A binder for this site on the STAS domain-containing protein from Thermodesulfobacterium has to fit a chemically mixed surface, where aromatic and aliphatic side chains lie among serines, lysines and exposed backbone. Covering the nonpolar groups is favorable, but burying polar ones without a partner has a cost.

Target sequence: MNDLKRLPYSEDEKMNDLKTLTHLRDEIFETNISLNVKNNEVIVSGDVVSISDYWLIKEKVINLVEKGNKEIIITFNDAEFLSSSIIGFFLKLVLKDRINLKLKAKNPQFRSFMEILGLVKTFQIENNINYTAS

Starting minibinder, 82 residues in three helices: NKIEEAIKKLIEQLENLKKELKEAAKEHKDSSKEERLAALFMIMDKFHDNLQEIQKEFGVSEKLLEVVMEIAHTIFMEVMKQ

Co-folded model of the target and the binder:
């Protein structure tokens, strides 16, 4: 789900919906991604869509930081976009923790999405198809 | 019951999120685009961490947390438009 694109839905209606869900319970969280960590690189396959996907990525990246890595590469094989929460986490890494963070993506929609946000230079996102160097 | 207390805490987190996002947007109106975006996105990261703590304490469902995140995103987008 692209959480930076919103349906026109009042927050009062959403808050009321939240209250009516008091009877729901779910003991198992599902992830929609798989991760492969190699040295200072985290390779993410699948669409990053759930809250659990965010927690898993964050956990792996924090582990690399704690091991002393000053450069971290995160490669998204499939994702077209990221949630605002994980973008905030990556911005903290770059701006507060001074980590040299590079994001790589195989889906060209990912770069287009980050371009709209003005984050391509911040996250050092490369273009696998170099139209500007023609 | 514990689920009702969790819902109350989730609602309080959403109300606090709205306040924090509005305050940060106001505080950064003269900041660079990068500084303003970082402030707002980092508030969303903190909010998501707070949800994780509530999930750990109360065991609330993933479905409930996704609904909360949809509301949070709506709040975020409304603040971004201002």

All structures and binding changes here are computed predictions, not observations. Each variant is built on the reference, the best design so far, and its mutations carry forward only if it becomes the new reference. Residues belong to the binder unless assigned to the target.

In the Leu65→Trp variant, the predicted interaction with the target is greatly weakened. Leu65, on helix 3, rests against target Phe29 and Ile51. The variant cannot be placed reliably on the target, which suggests that the indole is too large for this space.

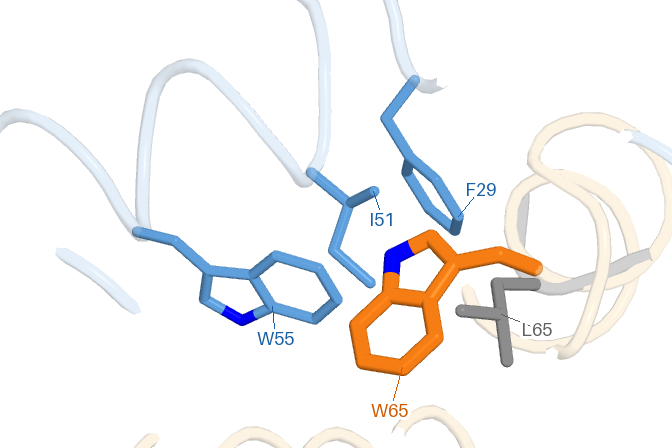
Leu65→Trp laid onto the earlier pose, with the old side chain gray, the new one orange, and target Phe29, Ile51 and Trp55 blue. Dashes in these pictures mark polar contacts in a single prediction; only those that persist from model to model count as bonds in the text.

What Glu62→Gln produces is tighter predicted binding, making this the reference. This helix 3 residue stays against target Phe29 and gains a hydrogen bond to the backbone of target Glu30, plausibly because an amide can donate where a carboxylate cannot. His48 also gains a hydrogen bond to target Ser85.

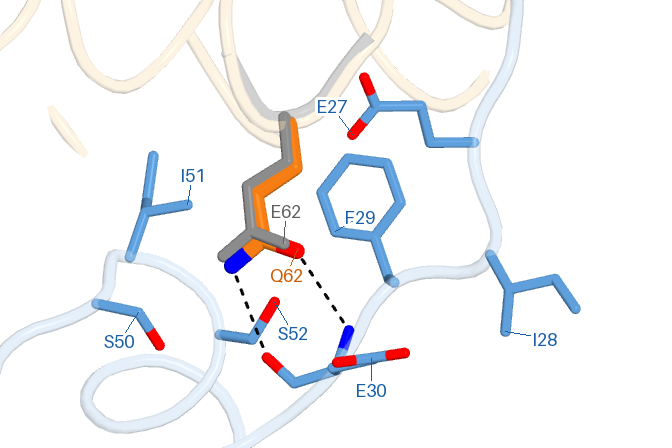
Glu62→Gln with target Phe29, Glu30 and Ser52.

With Met69→Trp, the binder is expected to hold the target about as well as the reference does. The helix 3 side chain trades target Ile51 for Ser85, while Asp45 loses a hydrogen bond to target Tyr54. The added bulk seems to bring no net benefit.

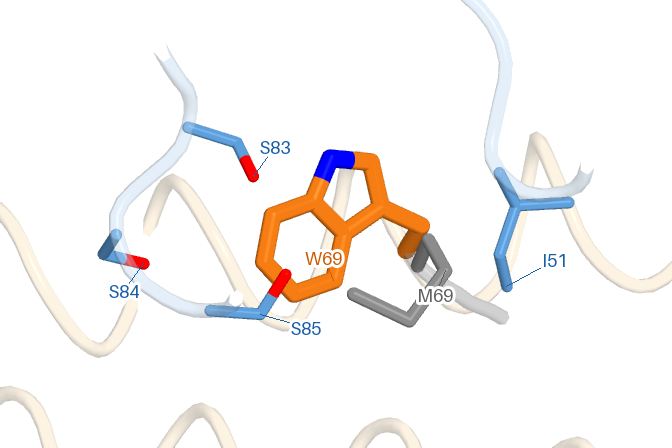
Met69→Trp with target Ile51, Ser84 and Ser85.

The binder is changed by Ser61→Pro and Glu78→Ile, with no net effect on computed binding. Loop residue 61 shifts from target Glu27 to Leu24, and residue 78, on helix 3, gives up a glancing contact with target Tyr9. Lys18 also loses its salt bridge to target Glu11, so these contacts may be peripheral.

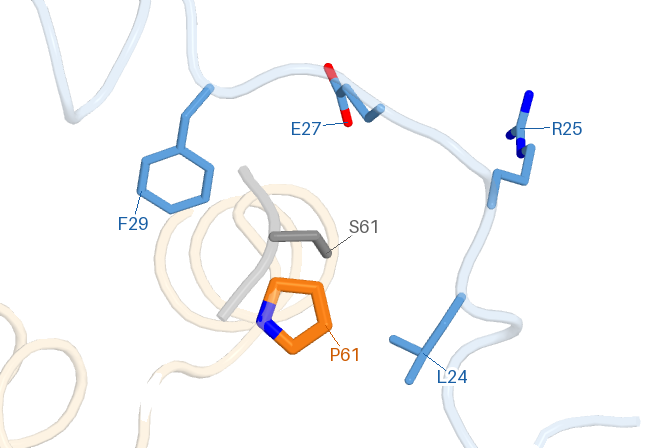
Ser61→Pro with target Leu24 and Glu27.

In the Ile11→Ala and Gln62→Phe variant, the modelled interaction is much weaker. On helix 1, alanine gives up nearly all of isoleucine's contact with target Met15, Leu18 and Lys19. Phe62 touches target Phe29, Ile51, Ser52 and Trp55 but forfeits the backbone hydrogen bond, while Gln55 and Leu65 lose target Phe29. Either mutation could be responsible.

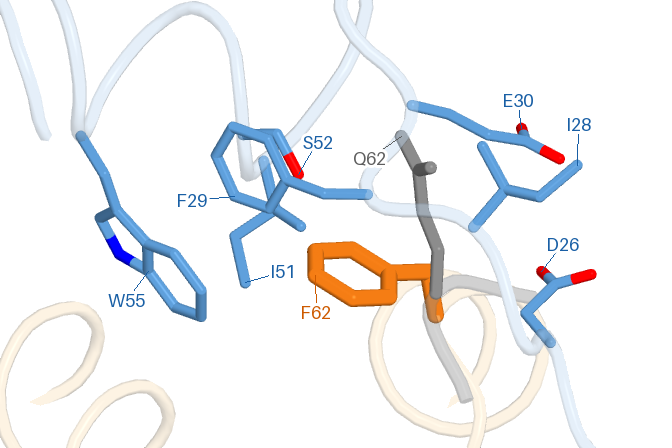
Gln62→Phe with target Phe29, Glu30, Ile51 and Trp55.

His48→Ala produces far tighter predicted binding and gives a new reference. Histidine, on helix 2, contacts target Ile51, Tyr54 and Ser85, hydrogen bonding to the serine. Alanine keeps the tyrosine contact, and two backbone hydrogen bonds appear, linking Ala48 to target Trp55 and Met44 to target Ser85. A small side chain probably lets the helix seat closer.

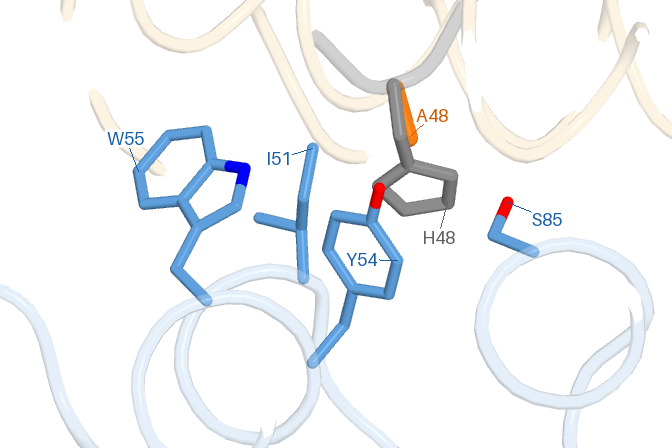
His48→Ala with target Ile51, Tyr54, Trp55 and Ser85.

With Leu51→Phe and Met69→Gln, the design is predicted to bind more loosely. Phe51, on helix 2, adds target Trp55 to its contact with target Ile51, and Gln69 hydrogen bonds to that isoleucine's backbone. Met42 loses target Lys92, but the contacts do not clearly explain the decline.

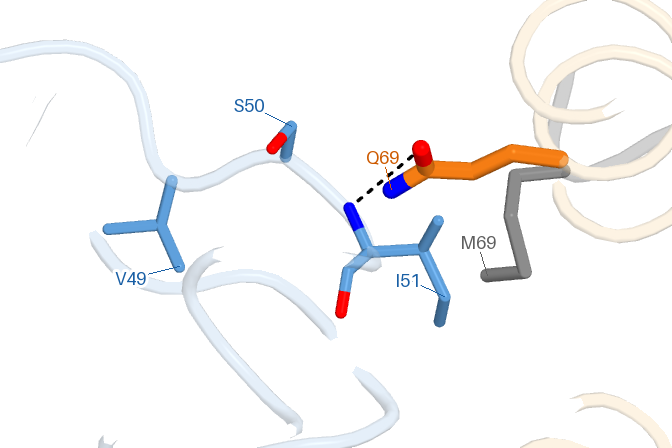
Met69→Gln with target Ser50 and Ile51, the old binder laid onto the new pose.

The mutations Phe41→Asn and Asp49→Tyr severely impair computed binding. No dependable complex emerges. In the reference, Phe41 lies among target Ser84, Ile87, Leu91 and Leu117, and Asp49 forms a salt bridge with target Lys58. Helix 2 thus loses a likely hydrophobic anchor and a charge pair together, and their shares cannot be separated.

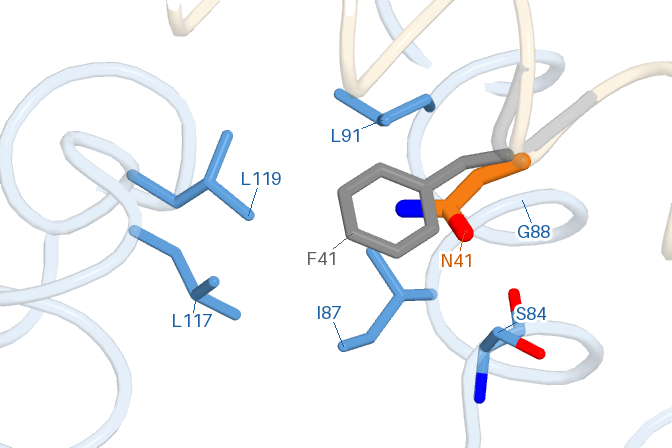
Phe41→Asn laid onto the earlier pose, with target Ile87, Leu91 and Leu117.

In the Ala48→Glu and Gln62→Arg variant, the predicted interaction is weakened. Arg62 retains the backbone bond to target Glu30, and Glu48 adds contacts, including a salt bridge with target Lys58. However, the backbone hydrogen bonds of residues 44, 45 and 48 disappear. Glutamate may unseat helix 2, though arginine could also contribute.

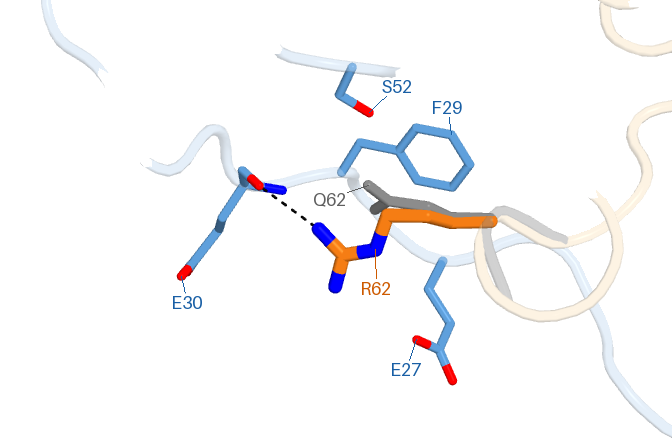
Gln62→Arg with target Phe29 and Glu30, overlaid in the new pose.

What Gln52→Phe produces is essentially unaltered binding in the model. Both side chains lean from helix 2 onto target Trp55, and pairing two aromatic rings brings no evident advantage.

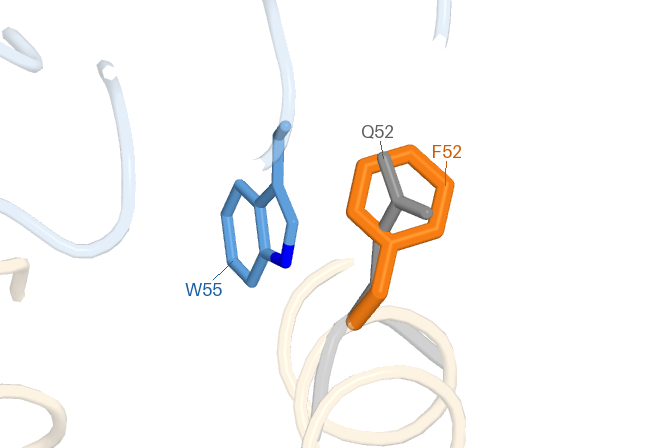
Gln52→Phe with target Trp55, overlaid in the new pose.

With Gln62→Lys, expected binding stays close to that of the reference. Lysine no longer lies against target Phe29 and Glu30 but still donates to the Glu30 backbone, suggesting that this hydrogen bond matters more than the packing.

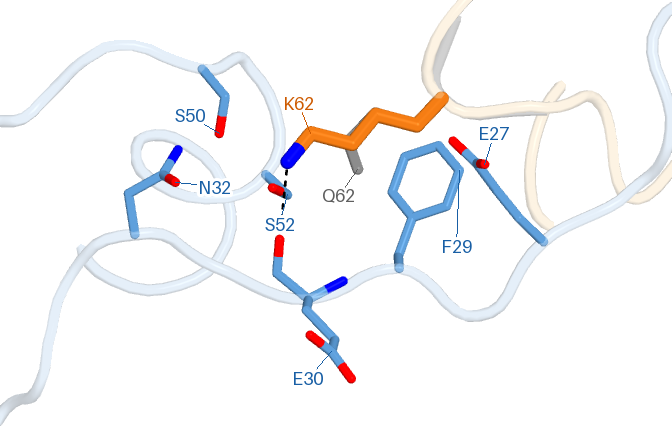
Gln62→Lys with target Phe29 and Glu30, overlaid in the new pose.

The binder is changed by Phe76→Ser, and predicted binding suffers. The ring, late in helix 3, covers target Ser84, whereas serine makes no lasting contact and is probably too short to do so. New contacts from Ile7 and Leu64 apparently do not compensate.

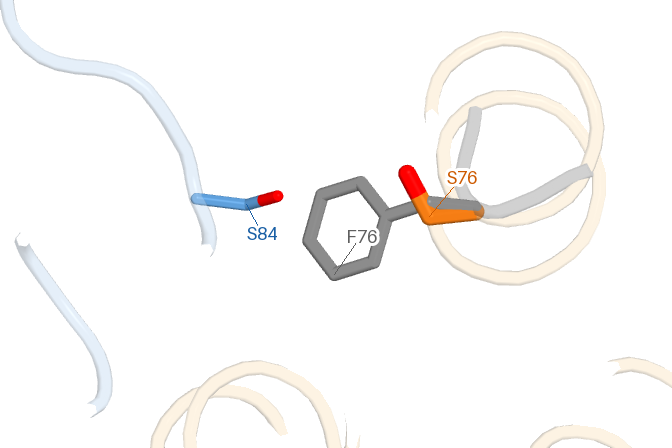
Phe76→Ser with target Ser84, overlaid in the new pose.

In the Ile11→Glu and Leu37→Asn variant, the computed interaction is strengthened, and both mutations enter the reference. Residue 11 has no persistent target contact before or after, and residue 37, on helix 2, merely stops grazing target Leu117. Two nonpolar side chains become polar, but the contacts do not explain the gain, and neither mutation can be credited alone.

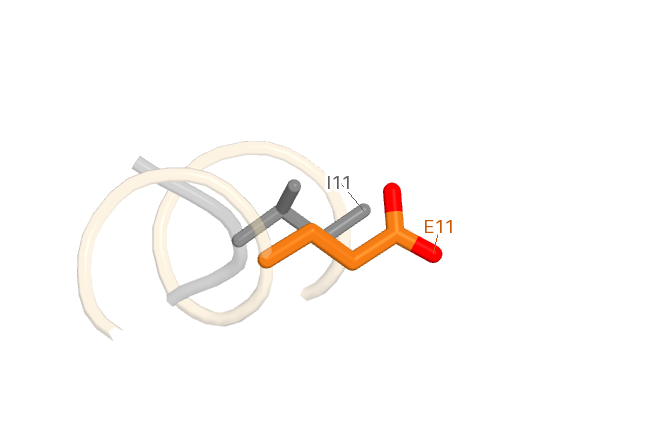
Ile11→Glu, with no target residue near enough to draw.

Glu66→Asp leaves predicted binding about the same. The shorter acid, on helix 3, loses its packing against target Ile51 but still hydrogen bonds to that residue's backbone and touches target Ser50. Gln62 gains a hydrogen bond to the same serine, so the small changes may cancel.

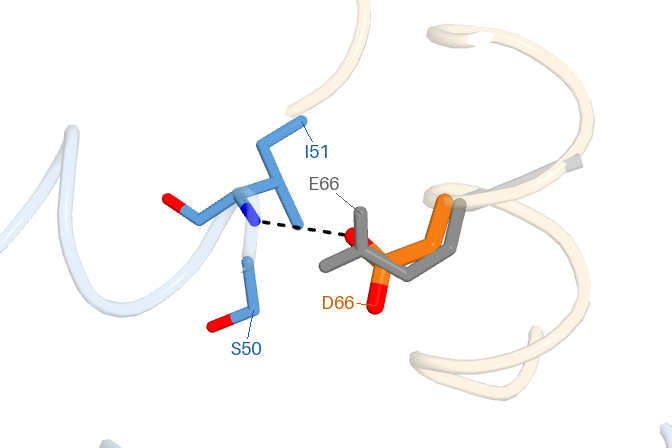
Glu66→Asp with target Ser50 and Ile51, overlaid in the new pose.

With Gln62→Ile and Met69→Ile, the modelled hold on the target is looser. Ile69 still meets target Ile51. Ile62 touches target Ile28, Phe29 and Trp55 but cannot make glutamine's hydrogen bonds to target Glu30 and Ser52, and Gln55 and Leu65 again lose target Phe29. This points toward position 62 without isolating it.

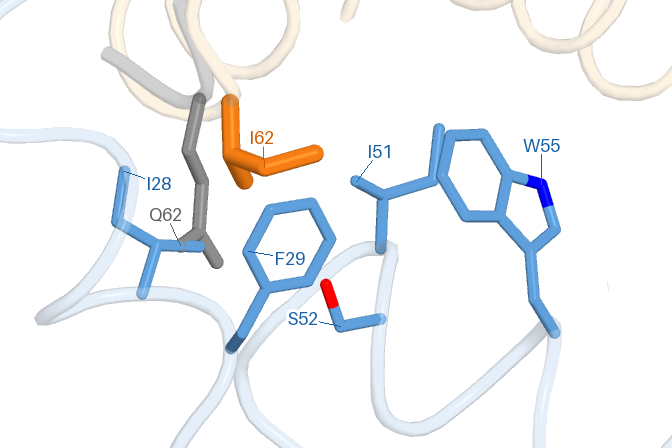
Gln62→Ile with target Ile28, Phe29 and Trp55, overlaid in the new pose.

The binder is changed by Phe41→Ser and Glu66→Thr, and a large loss of predicted binding follows. No trustworthy placement is found. Serine is unlikely to cover the target's Ile87, Leu91 and Leu117 as the ring does, although threonine may also disrupt the contacts of residue 66 with target Ser50 and Ile51.

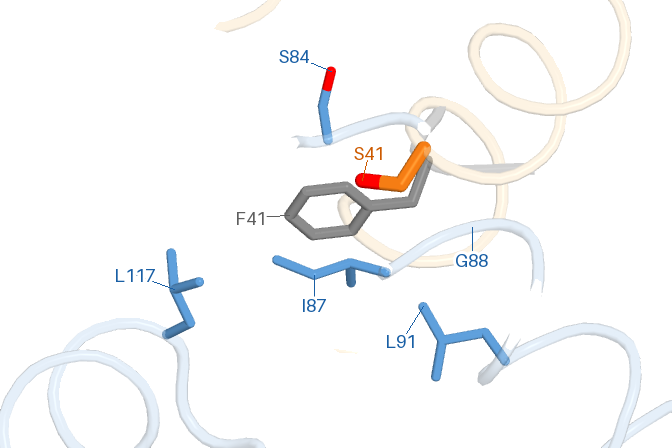
Phe41→Ser laid onto the earlier pose, with target Ile87, Leu91 and Leu117.

In the Gln62→Val and Phe76→Tyr variant, the expected interaction is sharply weakened. Valine only brushes target Ile51 and Ser52 and lacks glutamine's hydrogen bonds, while Gln55 and Leu65 lose target Phe29. Tyr76, despite keeping a ring, loses target Ser84. Both mutations may contribute.

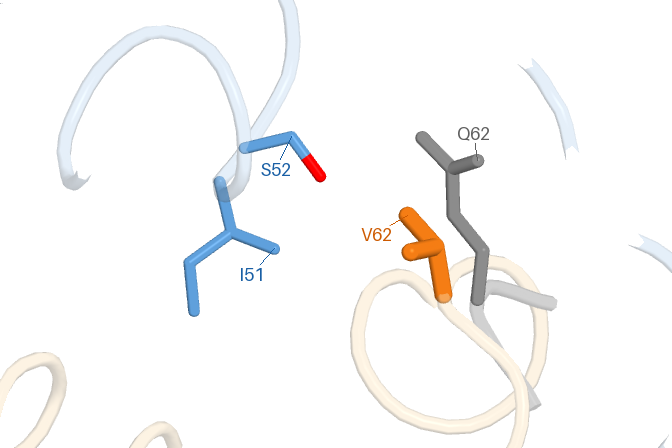
Gln62→Val with target Ile51 and Ser52, overlaid in the new pose.

What Ala48→Trp produces is weaker computed binding. The indole reaches target Ile51, Tyr54 and Ser85, much as histidine does, but residues 44, 45 and 48 lose their backbone hydrogen bonds. This single mutation supports the inference that bulk here holds helix 2 away from the target.

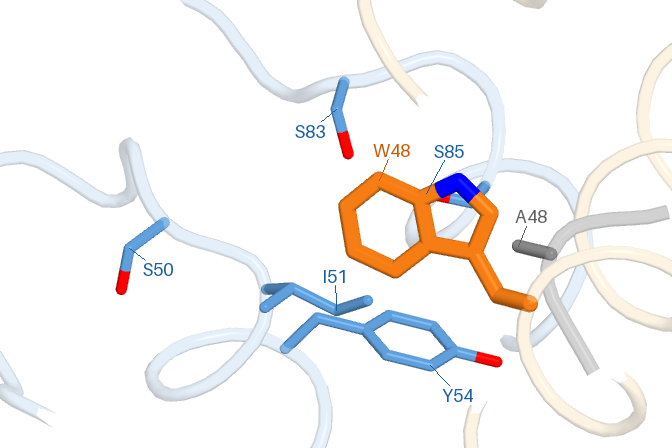
Ala48→Trp with target Ile51, Tyr54 and Ser85.

The best design carries Glu62→Gln, His48→Ala, Ile11→Glu and Leu37→Asn. It is predicted to bind far better than the starting design, with a confidently modelled interface.

Final sequence: NKIEEAIKKLEEQLENLKKELKEAAKEHKDSSKEERNAALFMIMDKFADNLQEIQKEFGVSQKLLEVVMEIAHTIFMEVMKQ

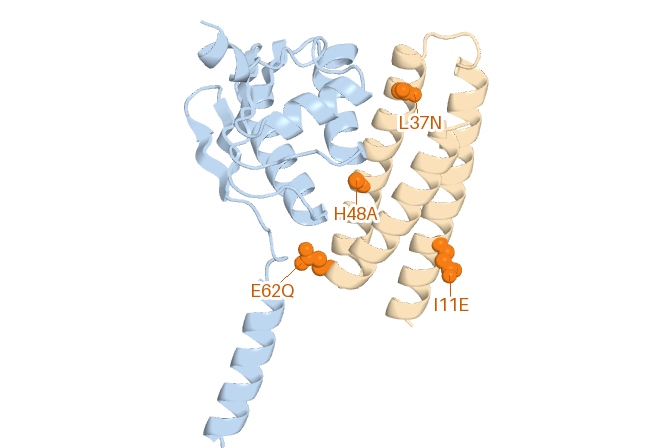
The final complex, with the target pale blue, the binder pale orange and side chains that differ from the start as orange spheres.

The predictions favor a binder that seats helix 2 closely, with a residue as small as alanine at 48 and backbone hydrogen bonds to target Tyr54, Trp55 and Ser85. Around it, they favor keeping Phe41 on the target's Ile87, Leu91 and Leu117 patch and acids at 45 and 49 facing target Lys58, though this rests on contacts and paired mutations.

On helix 3, they favor a hydrogen bond donor such as glutamine or lysine at 62 for the target's Glu30 backbone, leucine at 65 against target Phe29, either acid at 66, and phenylalanine at 76 over target Ser84. Positions 52 and 69 tolerate some change, and the polar pair at 11 and 37 is worth keeping. They argue against bulk at 48, tryptophan at 65, small polar residues at 41 or 76 and, on the evidence of paired mutations, nonpolar residues at 62.